Target, MD-2-related lipid-recognition protein from Obtectomera: MAALHWLLLAALLGCTLAEEQAIFYNCEEASEAVCSVKEVRINPCNPNKKCIFKKGVNASISFDFEPNFASSKLVTTLYGPFDVEFDEMTNVDACQYTKCPTEPGKSQVLDYTLYIGKKLPQGTYTFKWKLWNPEETSQLCCFKTTIKIRK

Starting binder, a nanobody (VHH): EVQLLESGGGEVQPGGSLRLSCAASGSTFSRHPMSWYRQAPGKQREWVSTIGVYGDTDYAESVKGRFTISRDNAKNTLYLQMSSLRAEDTAVYYCARLDSLSLTSGEGYLYWGQGTLVTVKP

Here is the predicted structure of the unmutated complex.
């Protein structure tokens, strides 16, 4: 009785807490030889369907990357349509959200929470995530995702 | 400081064509998305078209197939080729440079030109 009850609670918690794998694309300006993005996870997201965000809520993103460079400094910028920068995510110190220093050939995770403002226009957005060594900008990790913003 | 100066506006008959230009000053034209907006008398300013840093384009539904946005980074100039003009295209047309966008407010930080008037006679 107690063991079965505990297992049911754990299963529910695991299902409700797990981020969903998101479809992502490599950036043209990035090289997998320099940094390989392995997996992108987004909450909320529906596997095999679009990731859809409601305005006025937090969304979380987590991604696995394998840098082929060592750096004690990392910065990140989020780009929207037409490669416009988002103010809240321009040249942000990424070491607050992932391990620094990086170690060449060792995979690591970046975790971040985005607030989607109530006034952000609804529509489909291609978001581009860049993560790089500010002292050697060719040391770059980059991926793109497509997110739908709804009411 | 960025200065944007539109030209090429004027009077035109329905079905006619015009080409608007926007000359940009400053050092960073090629690094920013550029847009056209318009404002008809008594109406809110509305988005017309955007061209990205790498030349990708998008258009308001009302102008798709009739207007073409382009840029010449060597001349720091943005263009809008307008064809098949209609009376409802009468407006002041504004050039804008989009420097950034806010996730929180959804607003863009834009630099605006002074505008050029396009009049399509009834």
């Amino acid at each position: 009785m107690a063991a079965l009850h505990w297992l049911l609670l754990a299963a529910l918690l695991g299902c409700t807490l797990a981020e969903e794998q998101a479809i992502f694309y490599n950036c043209e300006e990035a090289s997998e030889a320099v940094c390989s993005v392995k997996e992108v996870r987004i909450n909320p997201c529906n596997p095999n369907k679009k990731c859809i965000f409601k305005k006025g809520v937090n969304a979380s993103i987590s991604f696995d990357f394998e840098p082929n460079f060592a750096s004690s400094k990392l910065v990140t910028t989020l780009y929207g349509p037409f490669d416009v920068e988002f103010d809240e995510m321009t040249n942000v110190d990424a070491c607050q959200y992932t391990k620094c220093p990086t170690e060449p050939g060792k995979s690591q995770v970046l975790d971040y929470t985005l607030y989607i403002g109530k006034k952000l226009p609804q529509g489909t957005y291609t978001f581009k995530w860049k993560l790089w060594n500010p002292e050697e900008t060719s040391q770059l990790c980059c991926f793109k995702t497509t997110i739908k913003i709804r009411k | 400081e960025v200065q944007l100066l539109e030209s090429g506006g004027g009077e035109v008959q329905p079905g006619g064509s015009l080409r608007l230009s926007c000359a940009a000053s400053g050092s960073t034209f090629s690094r920013h998305p550029m847009s056209w907006y318009r404002q008809a008398p008594g109406k809110q300013r509305e988005w017309v078209s955007t061209i990205g840093v790498y030349g990708d384009t998008d258009y308001a539904e009302s102008v798709k197939g009739r207007f073409t946005i382009s840029r010449d980074n060597a001349k720091n100039t943005l263009y809008l080729q307008m064809s098949s003009l209609r009376a409802e295209d009468t407006a002041v047309y504004y050039c804008a440079r989009l420097d950034s966008l806010s996730l929180t407010s959804g607003e863009g930080y834009l630099y605006w030109g002074q505008g050029t008037l396009v009049t399509v006679k009834p």

The site centred on target residues Phe82 to Glu88, a strand and adjoining loops that mix hydrophobic and acidic side chains. The binder's CDR1 and CDR2 loops gathered around target Phe82, while CDR3 ran along Val84 to Glu88 and reached Gly117. Residues are numbered sequentially along each chain, not by an antibody scheme. All structures and binding changes were computed, not measured.

The model suggested that L98M/L101K greatly hindered recognition of the target. In the starting design, both CDR3 leucines lay against target Val84, and Leu101 also contacted Phe86 and formed backbone hydrogen bonds with Glu85 and Asp87. The variant had no reliable pose. Burying a charged lysine on this hydrophobic patch was a plausible cause, although Met98 may have contributed.

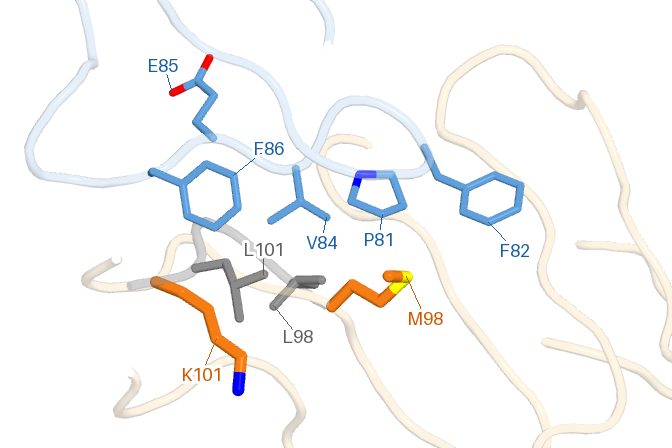
L101K and L98M are shown near target Phe82, Val84, Glu85 and Phe86, with old side chains in gray, new ones in orange and target residues in blue. Throughout, dashed lines are the polar contacts of just the one model drawn; a bond that most other predictions lack is treated as absent in the text.

Variant D56R/T104S was predicted to bind far more loosely than the running best, still the starting design. Binder Asp56 had rested against target Phe82, and binder Thr104 had packed and hydrogen-bonded with target Glu88. The mutations reversed a charge and removed a methyl group, but without a dependable complex their effects could not be separated.

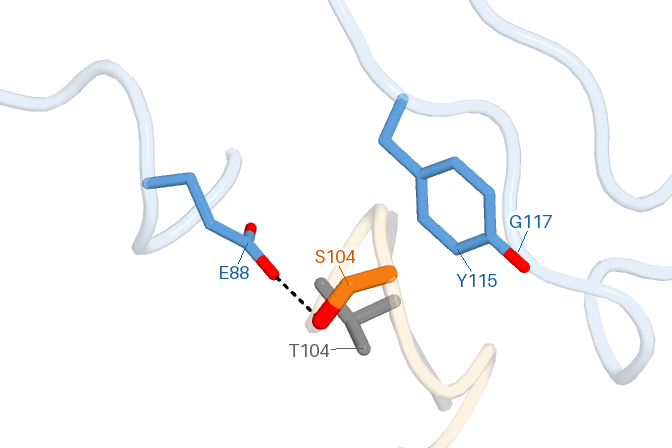
T104S is shown with target Glu88, Tyr115 and Gly117.

It appeared that P33T/G52Q left predicted affinity much lower. Binder Pro33 had contacted target Phe82 and Val84, while binder Gly52 only grazed Phe82. The variant could not be placed with confidence. Losing the rigid proline ring or adding a side chain at the glycine may have distorted the surface receiving Phe82.

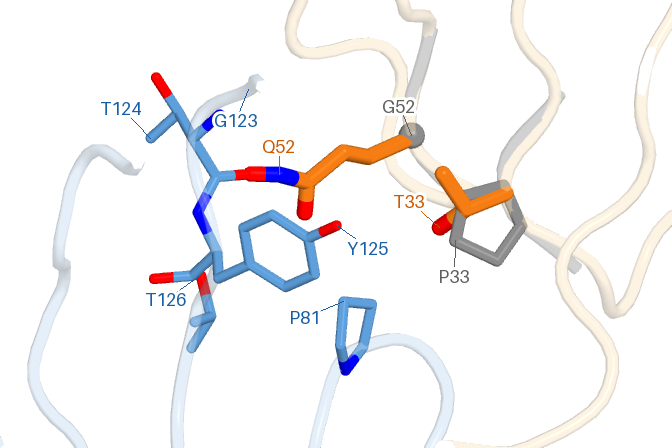
P33T and G52Q are shown near target Pro81 and Gly123 to Thr126, with the old binder laid onto the new pose.

Carrying L98S, the binder was expected to be far weaker than the running best. This mutation alone replaced a leucine touching target Val84 with a small polar residue, and no credible pose remained. Hydrophobic bulk at the base of CDR3 probably mattered, perhaps by supporting the loop's shape.

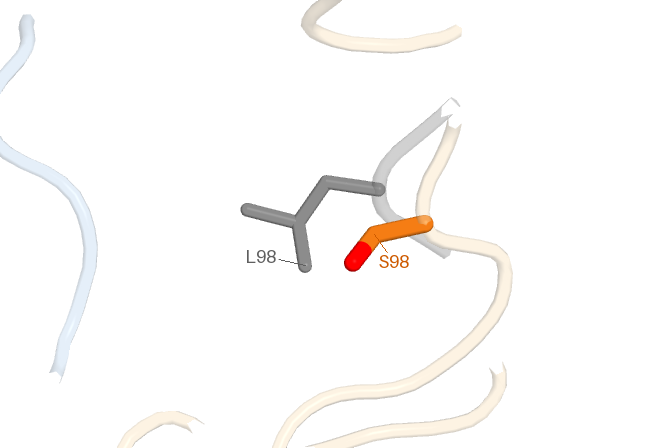
L98S is shown with the old binder laid onto the new pose and no target residue close enough to draw.

With I51Y/D58I/L103F, computed binding moved sharply downward. Binder Asp58 had packed against target Phe82, which binder Ile51 scarcely reached. Binder Leu103 had contacted target Phe86 while its backbone bonded to Glu88 and Gly117. Either new aromatic ring could have crowded its surroundings, but the pose was too uncertain to assign a cause.

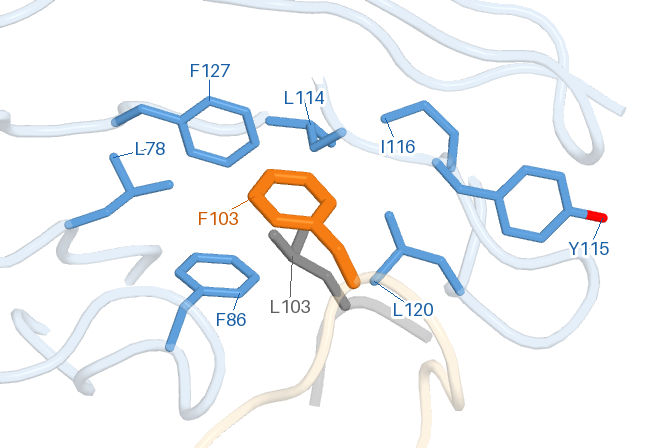
L103F is shown among target Leu78, Phe86, Leu114, Ile116 and Phe127.

The model indicated that D56S/T104R had little effect on recognition, and the starting design was retained. Binder Ser56 kept only marginal contact with target Phe82. Binder Arg104 lost the threonine's packing and side-chain hydrogen bond with target Glu88 but preserved the backbone bond, suggesting that neither original side chain was essential.

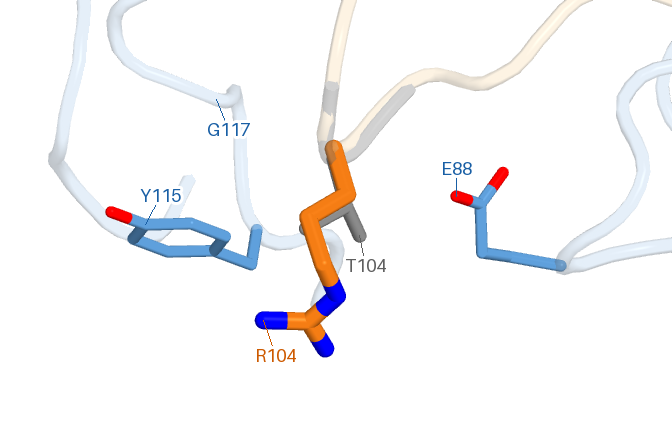
T104R is shown with target Glu88, Tyr115 and Gly117.

Carrying S102K/L103V, the binder was expected to be weaker than the running best, and the mutations were not kept. In CDR3, binder Ser102 had hydrogen-bonded to target Glu88, and binder Leu103 had contacted target Phe86. No reliable pose remained, possibly because lysine was too long to reproduce the hydrogen bond or valine too short to reproduce the packing.

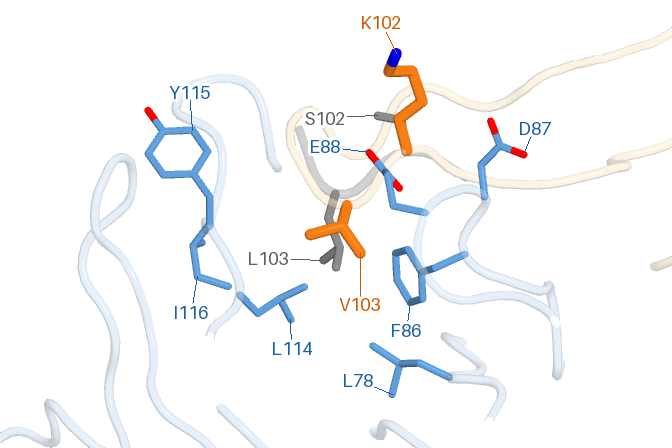
L103V and S102K are shown with target Phe86, Asp87, Glu88 and Leu114.

Variant T104V/S105T was predicted to bind more tightly and became the running best. Binder Val104, similar in shape to threonine but lacking its hydroxyl, gave up the side-chain hydrogen bond to target Glu88 while keeping the packing and backbone bond. Binder Thr105, like the serine, only brushed target Lys119, and binder Asp56 now lay near the like-charged target Asp83. These contacts did not explain the gain, though valine may have been easier to bury.

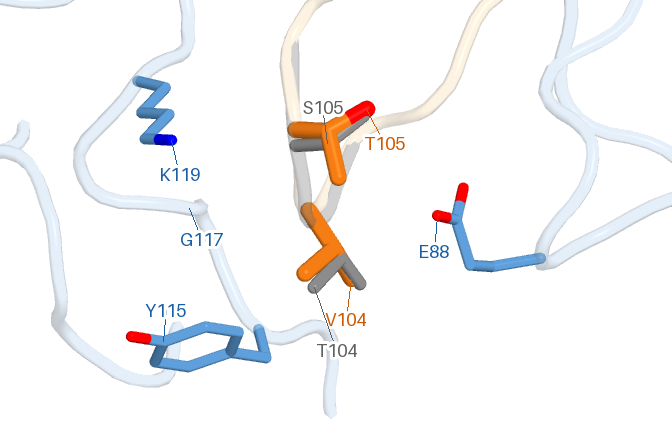
T104V and S105T are shown with target Glu88, Tyr115, Gly117 and Lys119.

It seemed that G52A/D56N left modelled affinity far below that of the new running best. Asparagine removed the charge of binder Asp56, which had sat against target Phe82 and near Asp83, yet no reliable pose emerged. Any relief of repulsion may have been outweighed by the methyl group added at binder position 52, where space or backbone geometry could require glycine.

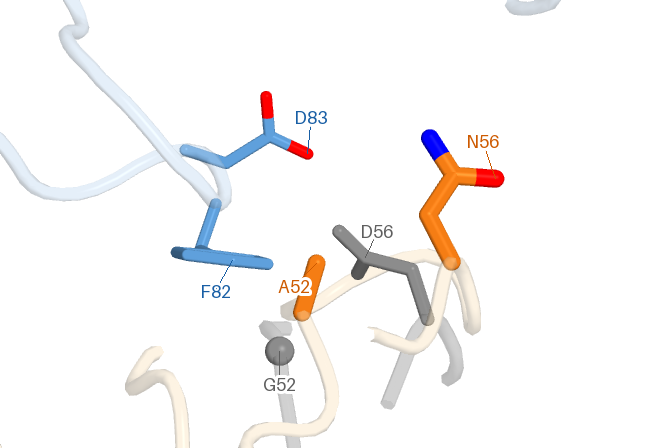
G52A and D56N are shown with target Phe82 and Asp83.

With P33M, the binder was computed to be much weaker than the running best. The proline had fitted against target Phe82 and Val84, whereas the methionine variant found no convincing placement. Because methionine is also nonpolar, the result pointed to a need for proline's compact shape or backbone constraint.

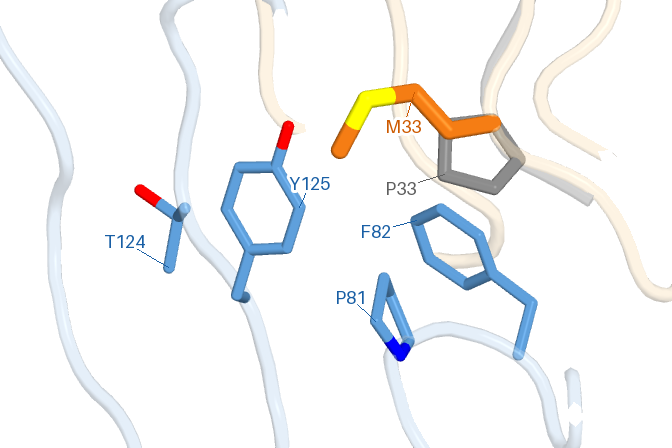
P33M is shown near target Pro81, Phe82, Thr124 and Tyr125, with the old binder laid onto the new pose.

For Y109F, predicted binding showed no clear shift, and the mutation was not kept. Binder Tyr109 had leaned on target Asp87, while phenylalanine made no consistent target contact. The hydroxyl and this contact therefore seemed to contribute little.

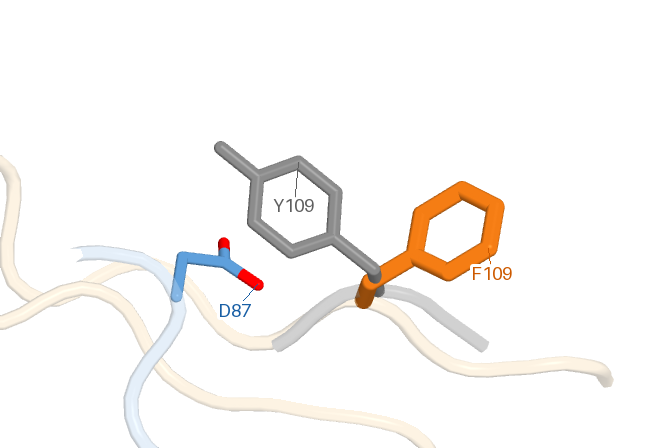
Y109F is shown with target Asp87.

The model suggested that T28D/H32Y/S100A enhanced recognition, and all three mutations were carried forward. Binder Ser100, hydrogen-bonded to target Asp87 at the start, only skimmed Val84, Glu85 and Asp87 in the running best, whereas Ala100 packed against Asp87. Shedding an underused hydroxyl may have helped. Neither CDR1 position contacted the target steadily before or after, but indirect contributions remained possible.

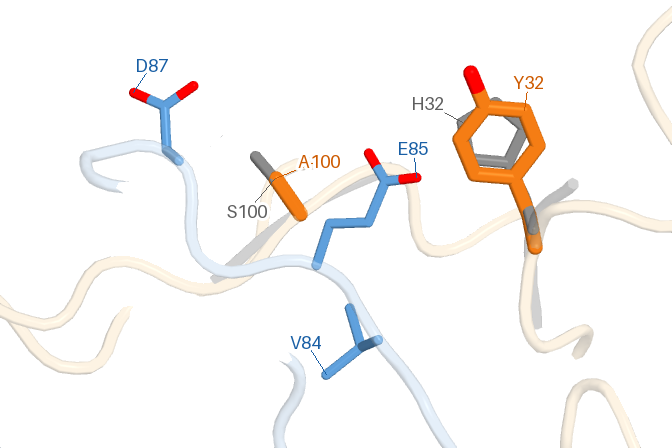
S100A and H32Y are shown with target Val84, Glu85 and Asp87.

Variant Y54F/S102R was predicted to bind more loosely than the running best. Binder Phe54 still lay against target Asp83 but lacked the tyrosine's hydrogen bond to Lys130. Binder Arg102, despite its complementary charge, hardly reached target Glu88, to which the serine had hydrogen-bonded. Losing one or both bonds probably outweighed new packing between binder Val104 and target Tyr115.

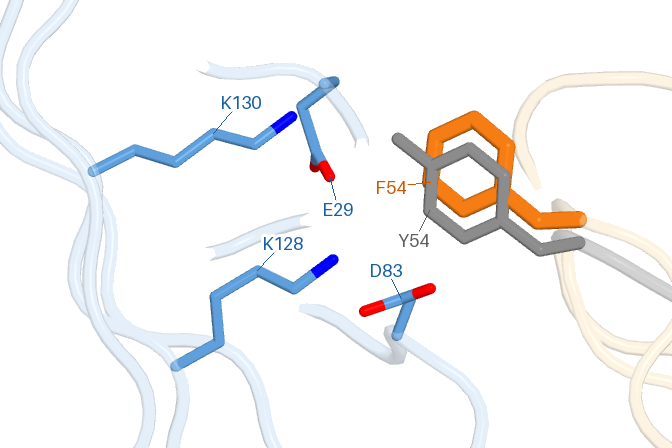
Y54F is shown with target Glu29, Asp83, Lys128 and Lys130.

Applied to the updated running best, Y109F appeared to leave computed affinity about where it was and again was not adopted. This time the phenylalanine retained the tyrosine's packing against target Asp87. Similar outcomes with and without that contact suggested a peripheral role.

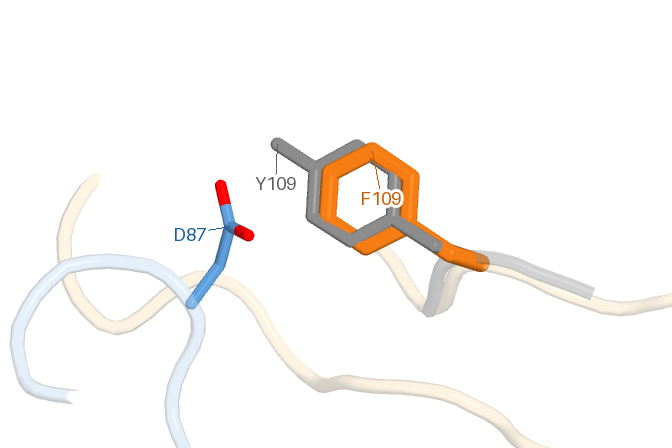
Y109F is shown beside target Asp87.

Carrying G52S/G106P, the binder was expected to be far weaker than the running best. Binder Gly52 had lightly touched target Phe82, and binder Gly106 had skirted target Lys119, Leu120 and Pro121. No trustworthy pose was obtained. Glycine permits backbone angles that other residues, especially proline, disfavor, so either mutation could have reshaped its loop.

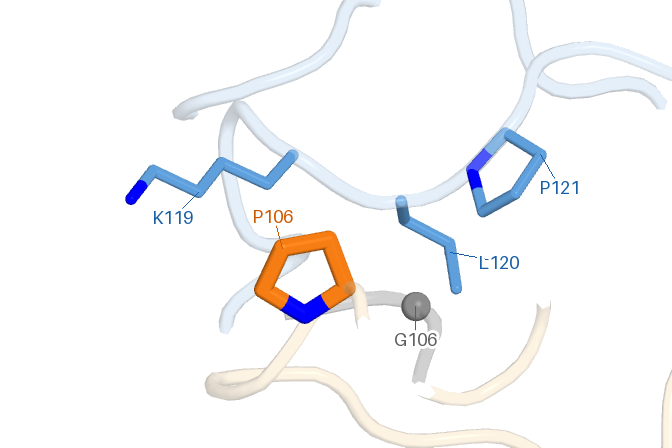
G106P is shown with target Lys119, Leu120 and Pro121.

With D58E/L103F, modelled binding moved downward. Binder Glu58 maintained contact with target Phe82. Binder Phe103 kept the leucine's backbone bonds and its packing with target Phe86 and Leu114, and extended that packing to Leu78, Glu88 and Met89. However, binder Arg31 lost a salt bridge to target Glu85, and binder Val53 lost its backbone bond to Phe82 and contact with Asp83. The larger ring may have filled its pocket at the expense of the fit elsewhere, although its effect was not isolated.

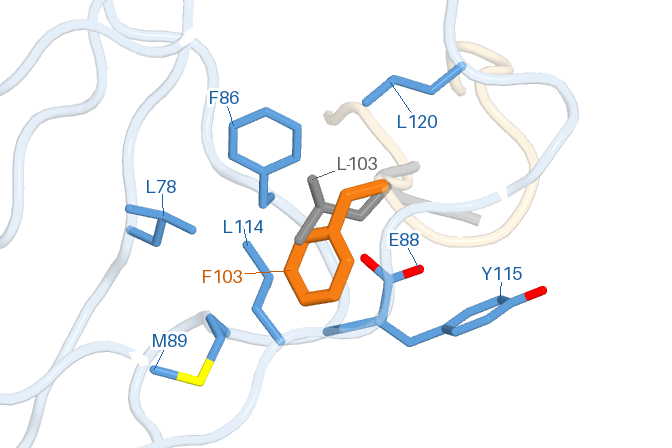
L103F is shown among target Leu78, Phe86, Glu88, Met89 and Leu114.

The model indicated that G108L improved recognition, and this variant became the running best. Neither glycine nor leucine at this CDR3 position made steady target contact, and binder Leu98 ceased to pack against target Val84. The contacts thus offered no explanation, though leucine may have steadied the loop in its bound shape.

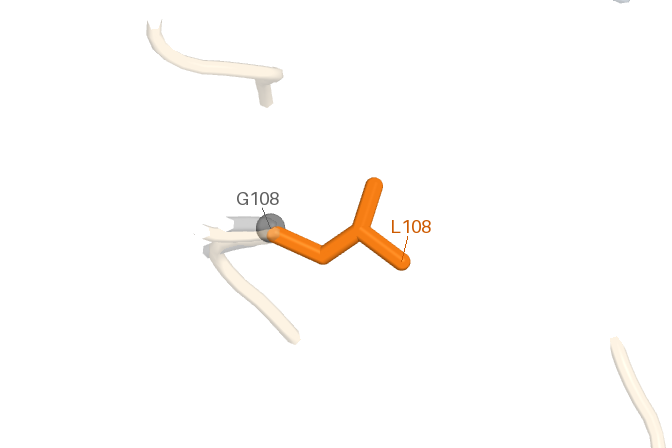
G108L is shown with no target residue close enough to draw.

Variant V53M was predicted to bind far more loosely than the running best. Binder Met53 still contacted target Asp83 but lost the backbone hydrogen bond to Phe82. The salt bridge from binder Arg31 to target Glu85 and a hydrogen bond from binder Tyr54 to target Glu29 also disappeared, although binder Leu98 regained contact with Val84. The β-branched valine may have held CDR2 in position for backbone pairing.

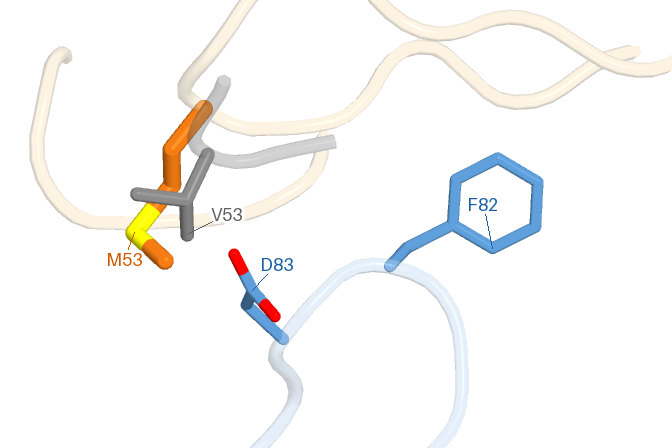
V53M is shown with target Phe82 and Asp83.

The best design overall carried T28D/H32Y/S100A/T104V/S105T/G108L, had a confidently modelled interface and was predicted to bind far better than the starting design.

Final sequence: EVQLLESGGGEVQPGGSLRLSCAASGSDFSRYPMSWYRQAPGKQREWVSTIGVYGDTDYAESVKGRFTISRDNAKNTLYLQMSSLRAEDTAVYYCARLDALSLVTGELYLYWGQGTLVTVKP

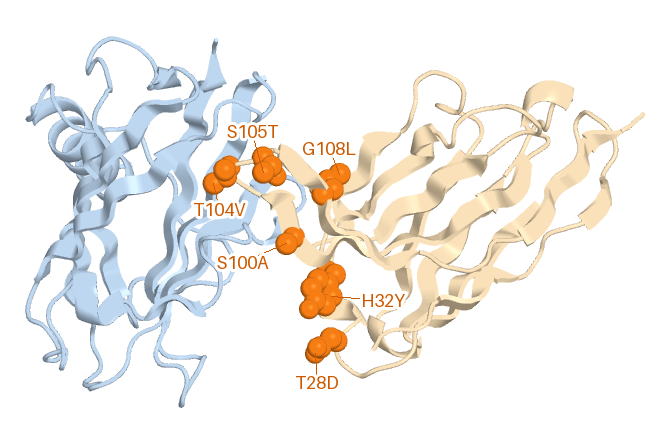
The final complex is shown with the target in pale blue, the binder in pale orange and side chains that differ from the start as orange spheres.

Overall, the predictions favored a binder that enclosed target Phe82 and paired with the neighbouring backbone. On the binder, this meant compact Pro33 and Val53, probably with Gly52, flanked by Thr50, Asp56 and Asp58. Binder Leu101 and Leu103 supplied backbone bonds and aliphatic packing over target Val84, Phe86 and Leu114. Polar links ran from binder Arg31 to target Glu85, Tyr54 to Glu29 and Lys130, and Ser102 to Glu88. Small nonpolar residues at binder positions 100 and 104 accompanied predicted gains, and leucines at 98 and 108 were favored without steady final contacts. The predictions disfavored methionine at 33 or 53, serine at 98, and combinations that replaced Gly52, charged position 101 or 102, or resized Leu103.